# An antibody Fv against a DUF1653 protein

The surface this antibody Fv covers combines a short arginine-bearing helix and its following loop, a hydrophobic patch on neighbouring strands, and a C-terminal tail. It belongs to a DUF1653 domain-containing protein from Pseudomonadaceae. Every structure and outcome here is a model's prediction, and none comes from an experiment.

Target: MTTLTELAQHIAQLYPLRDKRVGKRYRVVGELAGMTELEELSGEPRYIRTLALRDRQHWDFMQPMS

Starting design: VH: EVQLVQSGAEVKKPGESLKISCKGSGYSSNFYWIGWVRQMPGKGLEWMGDIFMYLPVAYYSEKFKVQVTISADKSISTAYLQWSSLKASDTAMYYCATQDRKLYSALDYWGQGTLVTVSS VL: DIVMTQTPLSLSVTPGQPASISCRSSQSLVDSDGDNYLHWYLQKPGQSPQLLIYEASKRFEGVPDRFSGSGSGTDFTLKISRVEAEDVGVYYCMQSFTDPLTFGQGTKVEIK

The two are predicted to dock like this:
């Protein structure tokens, strides 16, 4: 049985982008024409303007580790 | 460990083109930013722009956006900074650094720098 | 652009004595969650800058505990409790609250 801490870290590595206002995590699926497609753990898509990722007060992420 | 290795020093003449590189290692994917920082001789640090390696997509300081191009080849985890026509005022040390959003966009790991000298 | 102003611009310190560097921003760097987008760097002679303190007060991994940061909003301070020879170089504050990222002009710390 994986500890809750280990599971949370695994989720953060697979879904490294976090919306700081609501606490949800996303992965980046792709980008086209200034729009970025995100996917949350549930599989639900979310679309944001690619430039919105510059909002450091709204978004953070876990950098990948070696 | 995370490492950024930059291309070697350059001596160029005004009007020549130049492309310098910054190769990242130690991350398991390209889900990070590489920023470029200029340090003119005897001066402080200036952020020029950055690139999100995963897409990739570049972002520029307004001061630099018409002067340089920031690009990447994510297949080799390498970011580039390039000039189409160098000026003597481009003489400076150029650093790359990773930009960590978990640390609120601190520039946490830095390359060794690339000295660019532009003189006739 | 957010202007970052450091004082003093130069500091000569007797080994083992404390040092204090001030950084003031032209606008607030704290967000609604109370997080400060202010970071401190050291550039030792002939080297690349290295991160010391992030979020105003948090030490980066491997940074000795004699380095500490404080402040919020527009006024920030870096302190070195006991200056050592390896601490010489130029110290910079940097804000990441909004683009473009901007640095202070630097504070040169020397041993006398």
């Amino acid at each position: 049985m994986t500890t809750l801490t280990e599971l949370a870290q695994h989720i953060a590595q697979l879904y490294p982008l976090r919306d700081k206002r609501v606490g949800k995590r996303y992965r980046v699926v792709g980008e086209l024409a200034g729009m970025t497609e995100l996917e949350e753990l549930s599989g639900e898509p979310r679309y944001i303007r690619t430039l919105a990722l510059r909002d450091r007060q709204h978004w953070d992420f876990m950098q990948p580790m070696s | 460990e995370v490492q950024l290795v930059q291309s070697g020093a350059e001596v160029k003449k005004p009007g020549e083109s130049l492309k310098i590189s910054c190769k990242g290692s130690g991350y398991s994917s390209n889900f990070y930013w590489i920023g470029w920082v200029r340090q003119m001789p005897g001066k402080g640090l200036e952020w020029m722009g950055d690139i999100f390696m995963y897409l990739p997509v570049a972002y520029y300081s307004e001061k630099f956006k018409v002067q340089v191009t920031i690009s990447a080849d994510k297949s080799i985890s390498t970011a580039y900074l390039q000039w189409s026509s160098l000026k003597a005022s481009d003489t400076a040390m150029y650093y790359c650094a990773t930009q960590d959003r978990k640390l609120y966009s601190a520039l946490d790991y830095w390359g060794q720098g690339t000295l660019v000298t532009v003189s006739s | 652009d957010i202007v970052m102003t450091q004082t003093p611009l130069s500091l000569s310190v007797t080994p083992g004595q404390p040092a204090s560097i001030s950084c003031r921003s032209s606008q607030s760097l704290v967000d609604s969650d109370g997080d400060n987008y202010l970071h401190w760097y050291l550039q030792k002679p002939g080297q690349s800058p290295q991160l010391l303190i992030y979020e105003a007060s948090k030490r980066f991994e491997g940074v000795p505990d004699r380095f500490s940061g404080s402040g919020s909003g527009t006024d920030f301070t870096l302190k070195i409790s006991r200056v050592e020879a390896e601490d010489v170089g130029v110290y910079y504050c940097m804000q990441s609250f909004t683009d473009p990222l901007t640095f202070g002009q630097g504070t040169k710390v020397e041993i006398k």

Numbering runs sequentially along each chain, without an antibody numbering scheme. Binder residues are marked heavy or light, and all others belong to the target. Each variant is made from, and compared with, the best design so far.

## The third loops around target Arg56

Light Ser96 only grazes target Arg56. What does the much larger side chain of S96W do?

Prediction: Binding is about the same. The tryptophan rests against Arg56 and its backbone hydrogen-bonds to it, but heavy Tyr27 loses contact with Gln63, so gain and loss may cancel.

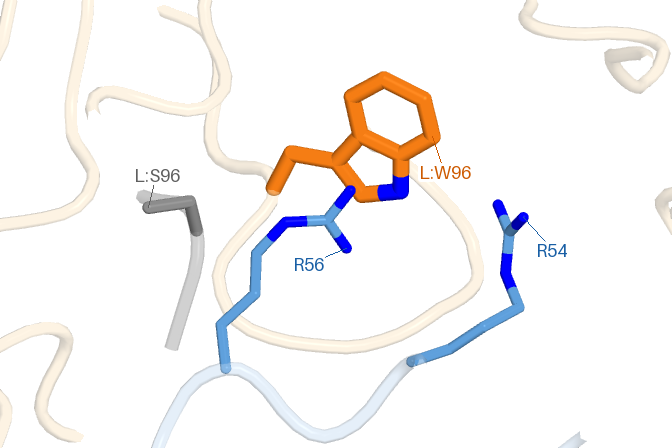
Light S96W near Arg54 and Arg56, with the old side chain gray, the new one orange and target residues blue. In every panel, a dashed line is a polar contact in that particular model; only those that persist from model to model count as bonds in the text.

Heavy Gln99 also brushes target Arg56. How does tryptophan fare here, in Q99W?

Prediction: This is an equivalent predicted binder. The ring merely skims Arg54. Heavy Leu103 replaces heavy Arg101 against Phe61 and contacts with Val28 and Gln63 go, suggesting rearrangement without net benefit.

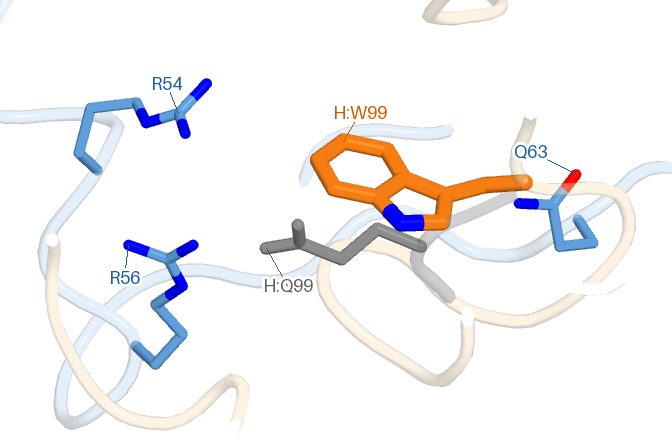
Heavy Q99W with target Arg54, Arg56 and Gln63.

Heavy Arg101 hydrogen-bonds to the backbone of target Leu53 and Trp59, and lies against Phe61 and the similarly charged Arg56. What follows when R101G removes its side chain?

Prediction: Computed binding hardly changes, although glycine only just reaches Phe61 and Gln63. Relief from charge repulsion may offset the lost bonds.

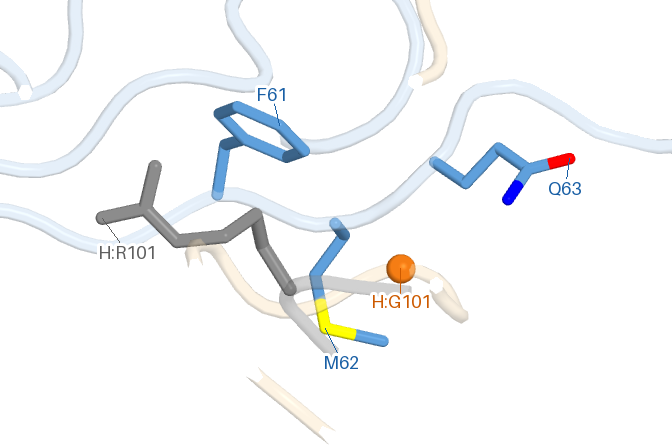
Heavy R101G overlaid in the variant's pose, with target Phe61, Met62 and Gln63.

## CDR-H2 and the target helix

Heavy Tyr59 lies against target Leu51 and Arg54. What happens when Y59D offers that arginine a negative charge?

Prediction: Modelled binding is far weaker, and the binder cannot be placed reliably. A short carboxylate probably cannot replace a ring covering leucine and the arginine's aliphatic stem.

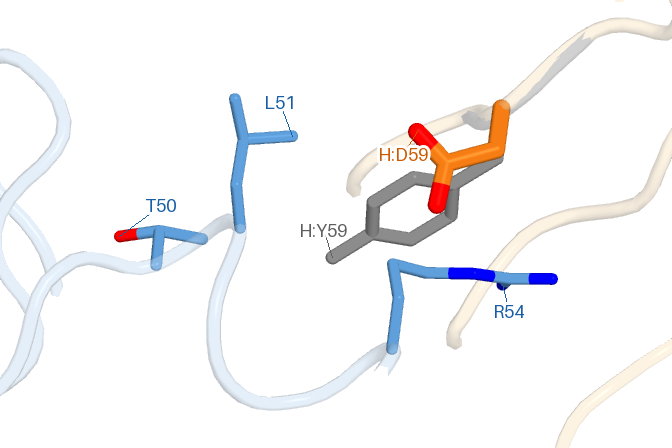
Heavy Y59D laid onto the earlier pose, with target Thr50, Leu51 and Arg54.

Heavy Asp50 forms a salt bridge with target Arg54. What if D50N keeps the shape but removes the charge?

Prediction: The variant is a far poorer predicted binder, with an uncertain pose. Since the two side chains are so alike in size, the charge appears to be what matters.

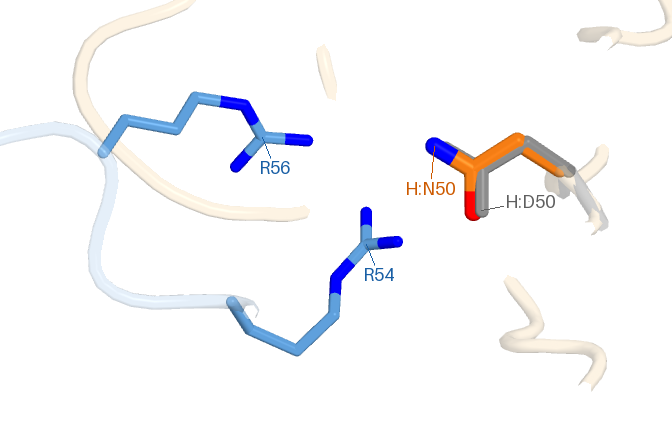
Heavy D50N laid onto the earlier pose, with target Arg54 and Arg56.

## The heavy loops from tail to helix

Heavy Gly26 lightly touches target Ser66, at the tip of the tail. What comes of adding a side chain with G26T?

Prediction: Computed binding stays level, and the start remains the best design so far. Threonine finds no lasting partner, suggesting a peripheral position, and light Tyr37 loses its hydrogen bond to Lys20.

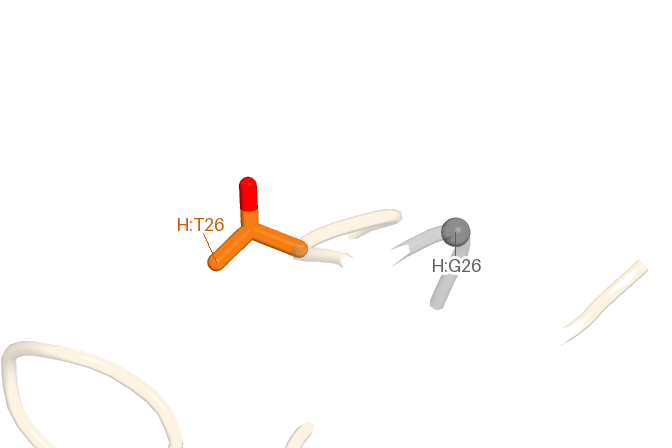
Heavy G26T overlaid in the variant's pose, with no target residue near enough to draw.

Heavy Lys102, in CDR-H3, shares a backbone-to-backbone hydrogen bond with target Phe61. How does the small, neutral serine of K102S compare?

Prediction: Modelled binding is far stronger, and K102S is carried forward. Serine only skims Asp60 and Phe61, but heavy Phe52 now meets Phe61 and heavy Tyr59 hydrogen-bonds to the Thr50 backbone. Light Asp31 gives up its salt bridge to Lys20, and light Tyr37 its packing against Arg56. Removing a long, positive side chain may let the heavy loops settle better on this arginine-bearing surface.

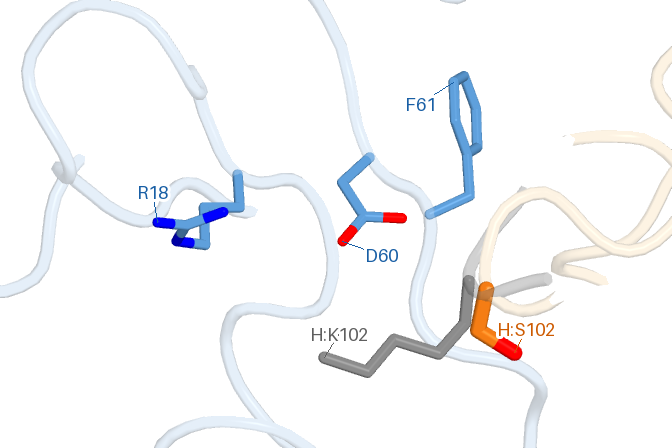
Heavy K102S with target Arg18, Asp60 and Phe61.

Heavy Tyr59 now bonds to the target's Thr50 backbone while covering Leu51 and Arg54. What does deleting its hydroxyl with Y59F do?

Prediction: This is a better predicted binder and becomes the best design so far. The hydrogen bond goes, but the ring keeps its packing, while heavy Trp33 gains Leu53 and heavy Leu55 gains Val28. Together with Y59D, this suggests that the site chiefly wants a hydrophobic ring.

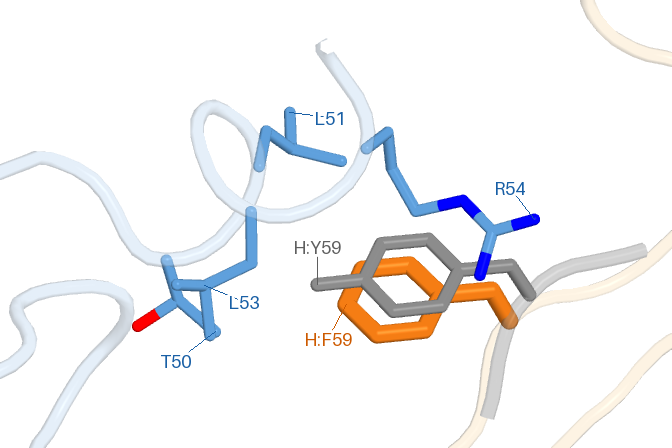
Heavy Y59F with target Thr50, Leu51, Leu53 and Arg54.

Heavy Phe52 rests against target Phe61. What happens with a smaller hydrophobic residue, in F52V?

Prediction: Computed binding weakens sharply. Valine makes no stable contact, probably because it is too short to reach Phe61. The hold of heavy Tyr27 and heavy Ser28 on the tail loosens too.

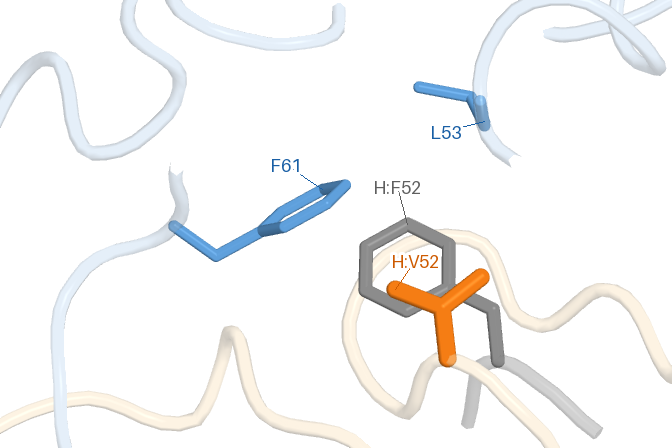
Heavy F52V with target Leu53 and Phe61.

## CDR-H3 and CDR-L1 beside the loop after the helix

Heavy Gln99 sits at the fringe of target Arg56 and Gln63. What does the branched, nonpolar side chain of Q99I bring?

Prediction: Modelled binding is stronger, and Q99I joins the retained substitutions. Isoleucine only brushes Gln63, so the contacts do not explain the gain. It may support the loop's shape in a way that glutamine and bulky tryptophan do not.

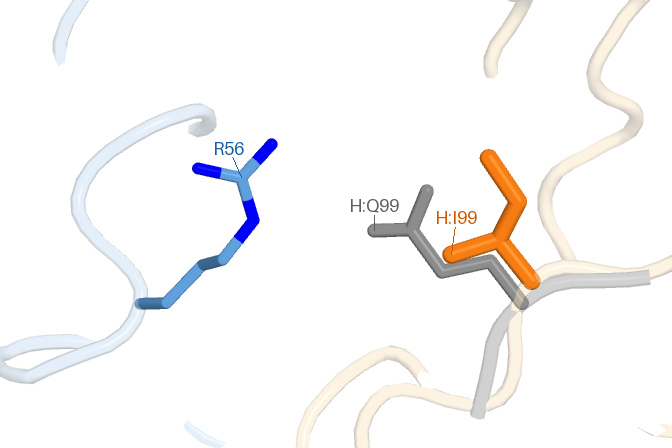
Heavy Q99I with target Arg56.

Light Tyr37 leans on target Gln57. How does exchanging its ring for leucine, in Y37L, turn out?

Prediction: The result is a far poorer predicted binder with no dependable pose. The flat ring may provide a surface for Gln57, or support for nearby loops, that leucine cannot.

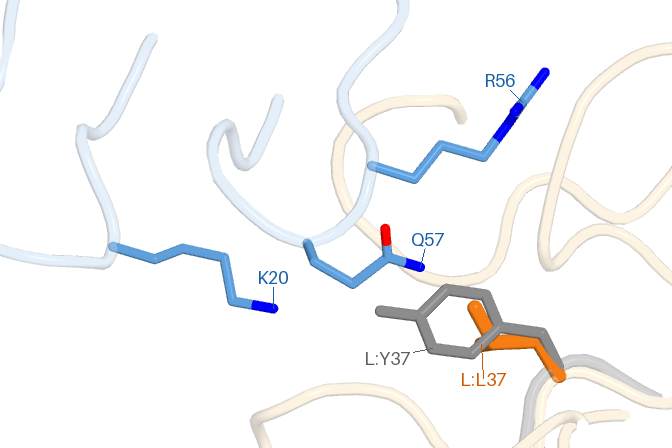
Light Y37L laid onto the earlier pose, with target Lys20, Arg56 and Gln57.

Heavy Arg101 still bonds to the backbone of target Leu53 and Trp59 and lies against Arg56 and Phe61. What about neutral glutamine, in R101Q?

Prediction: Computed binding is weaker. Glutamine keeps only the Phe61 contact. Lost bonds alone do not explain this, since glycine is tolerated in the starting design. Glycine's flexibility may compensate, or arginine may matter more after the intervening substitutions.

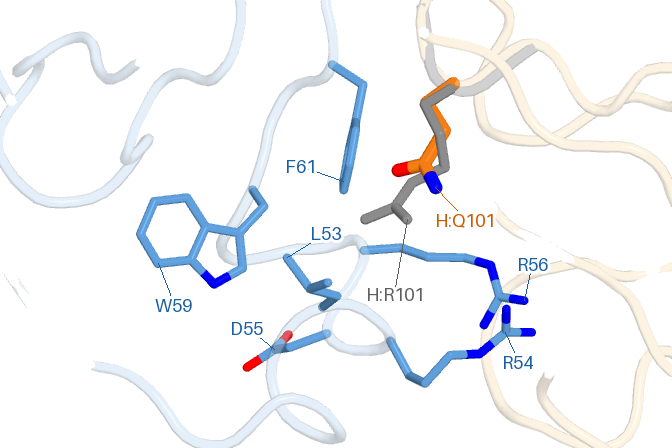
Heavy R101Q with target Leu53, Arg56, Trp59 and Phe61.

## CDR-H1 and the target tail

Heavy Ser29 makes glancing contact with target Pro64. What happens when S29W puts a large ring there?

Prediction: Modelled binding is much weaker. The pose shifts, tryptophan finds no steady partner, and the hydrogen bonds from heavy Tyr27 to Gln63 and heavy Ser28 to Met65 disappear. Its bulk probably disturbs the loop's fit along the tail.

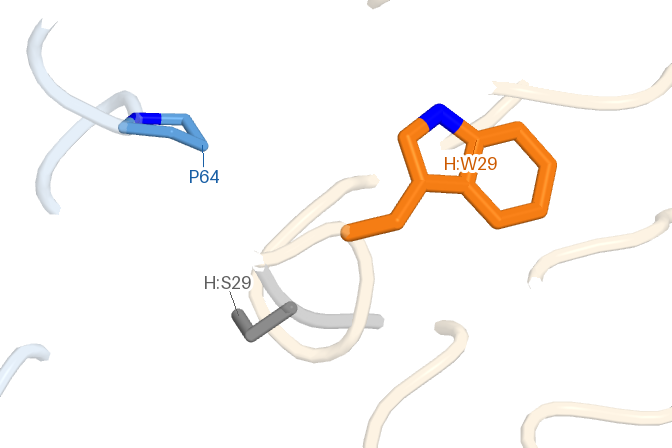
Heavy S29W with target Pro64.

Heavy Tyr32 sits against target Pro64. How does leucine compare, in Y32L?

Prediction: This variant is a far poorer predicted binder. Leucine holds no contact, heavy Tyr27 loses its Gln63 bond and Pro64 packing, and heavy Ser28 loses its backbone pairing with Met65. Aromatic rings stack well on proline, and this one may position the tail for its neighbours.

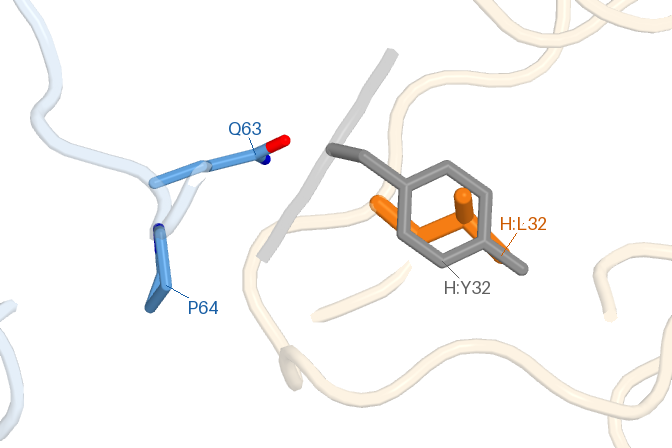
Heavy Y32L with target Gln63 and Pro64.

Heavy Tyr27 hydrogen-bonds to target Gln63 and lies along Gln63, Pro64 and Ser66. What does the flexible, charged lysine of Y27K do?

Prediction: Computed binding falls steeply. Lysine settles on nothing, heavy Ser28 loses its backbone pairing with Met65, and heavy Phe31 leaves Pro16 and Val28. New contacts elsewhere with Leu53, Asp60 and Phe61 apparently cannot replace the ring's broad hold on the tail.

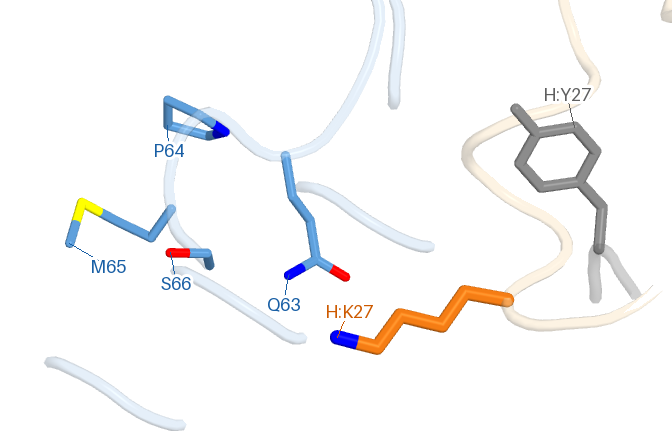
Heavy Y27K with target Gln63, Pro64, Met65 and Ser66.

## Around the target's positive side chains

Heavy Asp50 remains paired with target Arg54. What follows when D50S supplies a hydroxyl instead?

Prediction: Modelled binding is far weaker, and no reliable pose emerges. Serine and asparagine can both hydrogen-bond, so their shared result points to a need for negative charge.

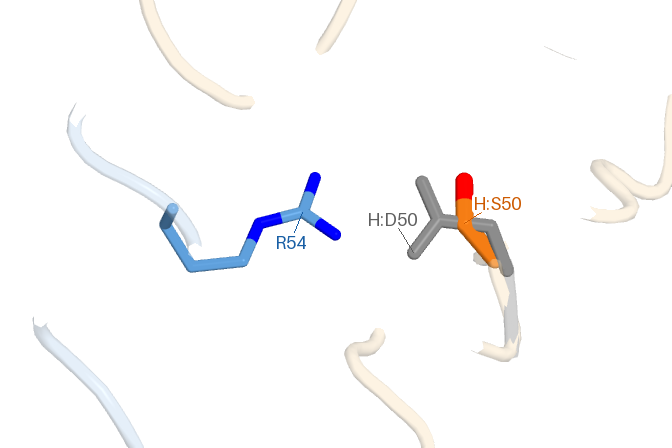
Heavy D50S laid onto the earlier pose, with target Arg54.

Light Leu101, in CDR-L3, scarcely reaches target Arg56. What does the larger ring of L101F change?

Prediction: It makes a much poorer predicted binder. Yet phenylalanine lies against Arg56, the light Ser96 backbone bonds to that arginine, and light Asp33 forms a salt bridge with Lys20. These contacts do not explain the loss, though crowding between the heavy and light domains is one possibility.

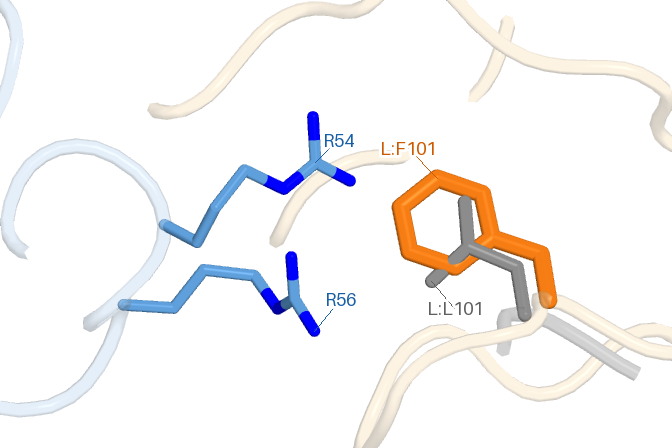
Light L101F with target Arg54 and Arg56.

Light Asp33, in CDR-L1, just grazes target Lys20. What comes of trading its charge for a ring with D33Y?

Prediction: Computed binding is essentially unchanged, so the substitution is not kept. Tyrosine rests against Lys20, a contact that seems to add little.

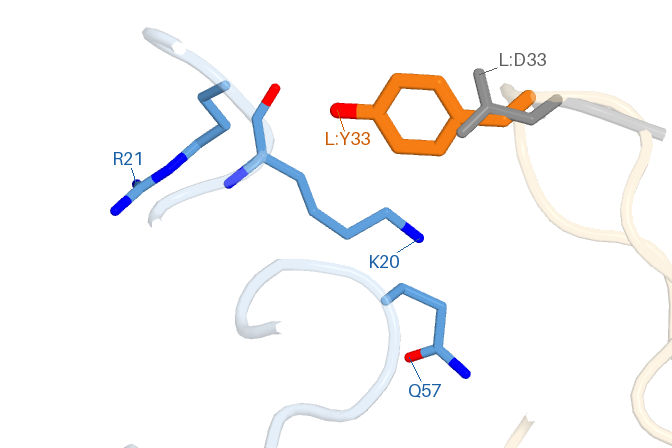
Light D33Y with target Lys20, Arg21 and Gln57.

## The whole interface

The best design overall carries heavy Y59F, Q99I and K102S, and is a far better predicted binder than the start, with a confidently modelled interface.

Final design: VH: EVQLVQSGAEVKKPGESLKISCKGSGYSSNFYWIGWVRQMPGKGLEWMGDIFMYLPVAFYSEKFKVQVTISADKSISTAYLQWSSLKASDTAMYYCATIDRSLYSALDYWGQGTLVTVSS VL: DIVMTQTPLSLSVTPGQPASISCRSSQSLVDSDGDNYLHWYLQKPGQSPQLLIYEASKRFEGVPDRFSGSGSGTDFTLKISRVEAEDVGVYYCMQSFTDPLTFGQGTKVEIK

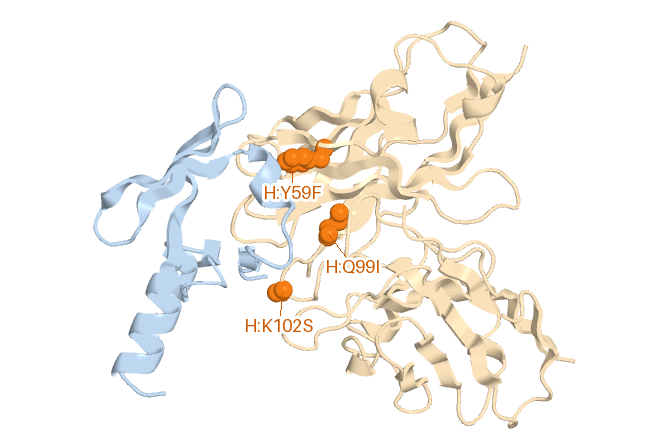
The final complex, with the target pale blue, the binder pale orange and side chains that differ from the start as orange spheres.

At the target's helix and following loop, the predictions favor acids opposite the arginines and rings beside them. Heavy Asp50 pairs with Arg54, and light Asp99, which no variant tests, pairs with Arg54 and Arg56. Phenylalanine is preferred at heavy 59, over Leu51 and Arg54, and tyrosine at light 37, against Gln57.

Across the strands and tail they favor aromatic side chains: heavy Phe52 on Phe61, heavy Tyr32 on Pro64, and heavy Tyr27 along the tail, where heavy Ser28 pairs with the Met65 backbone. In CDR-H3 they prefer isoleucine at heavy 99, arginine over glutamine at heavy 101, and serine over lysine at heavy 102.

The predictions argue against neutralizing heavy Asp50, replacing those rings with aliphatic or charged side chains, and adding bulk at heavy 29 or light 101. An extra contact does not by itself mean stronger predicted binding.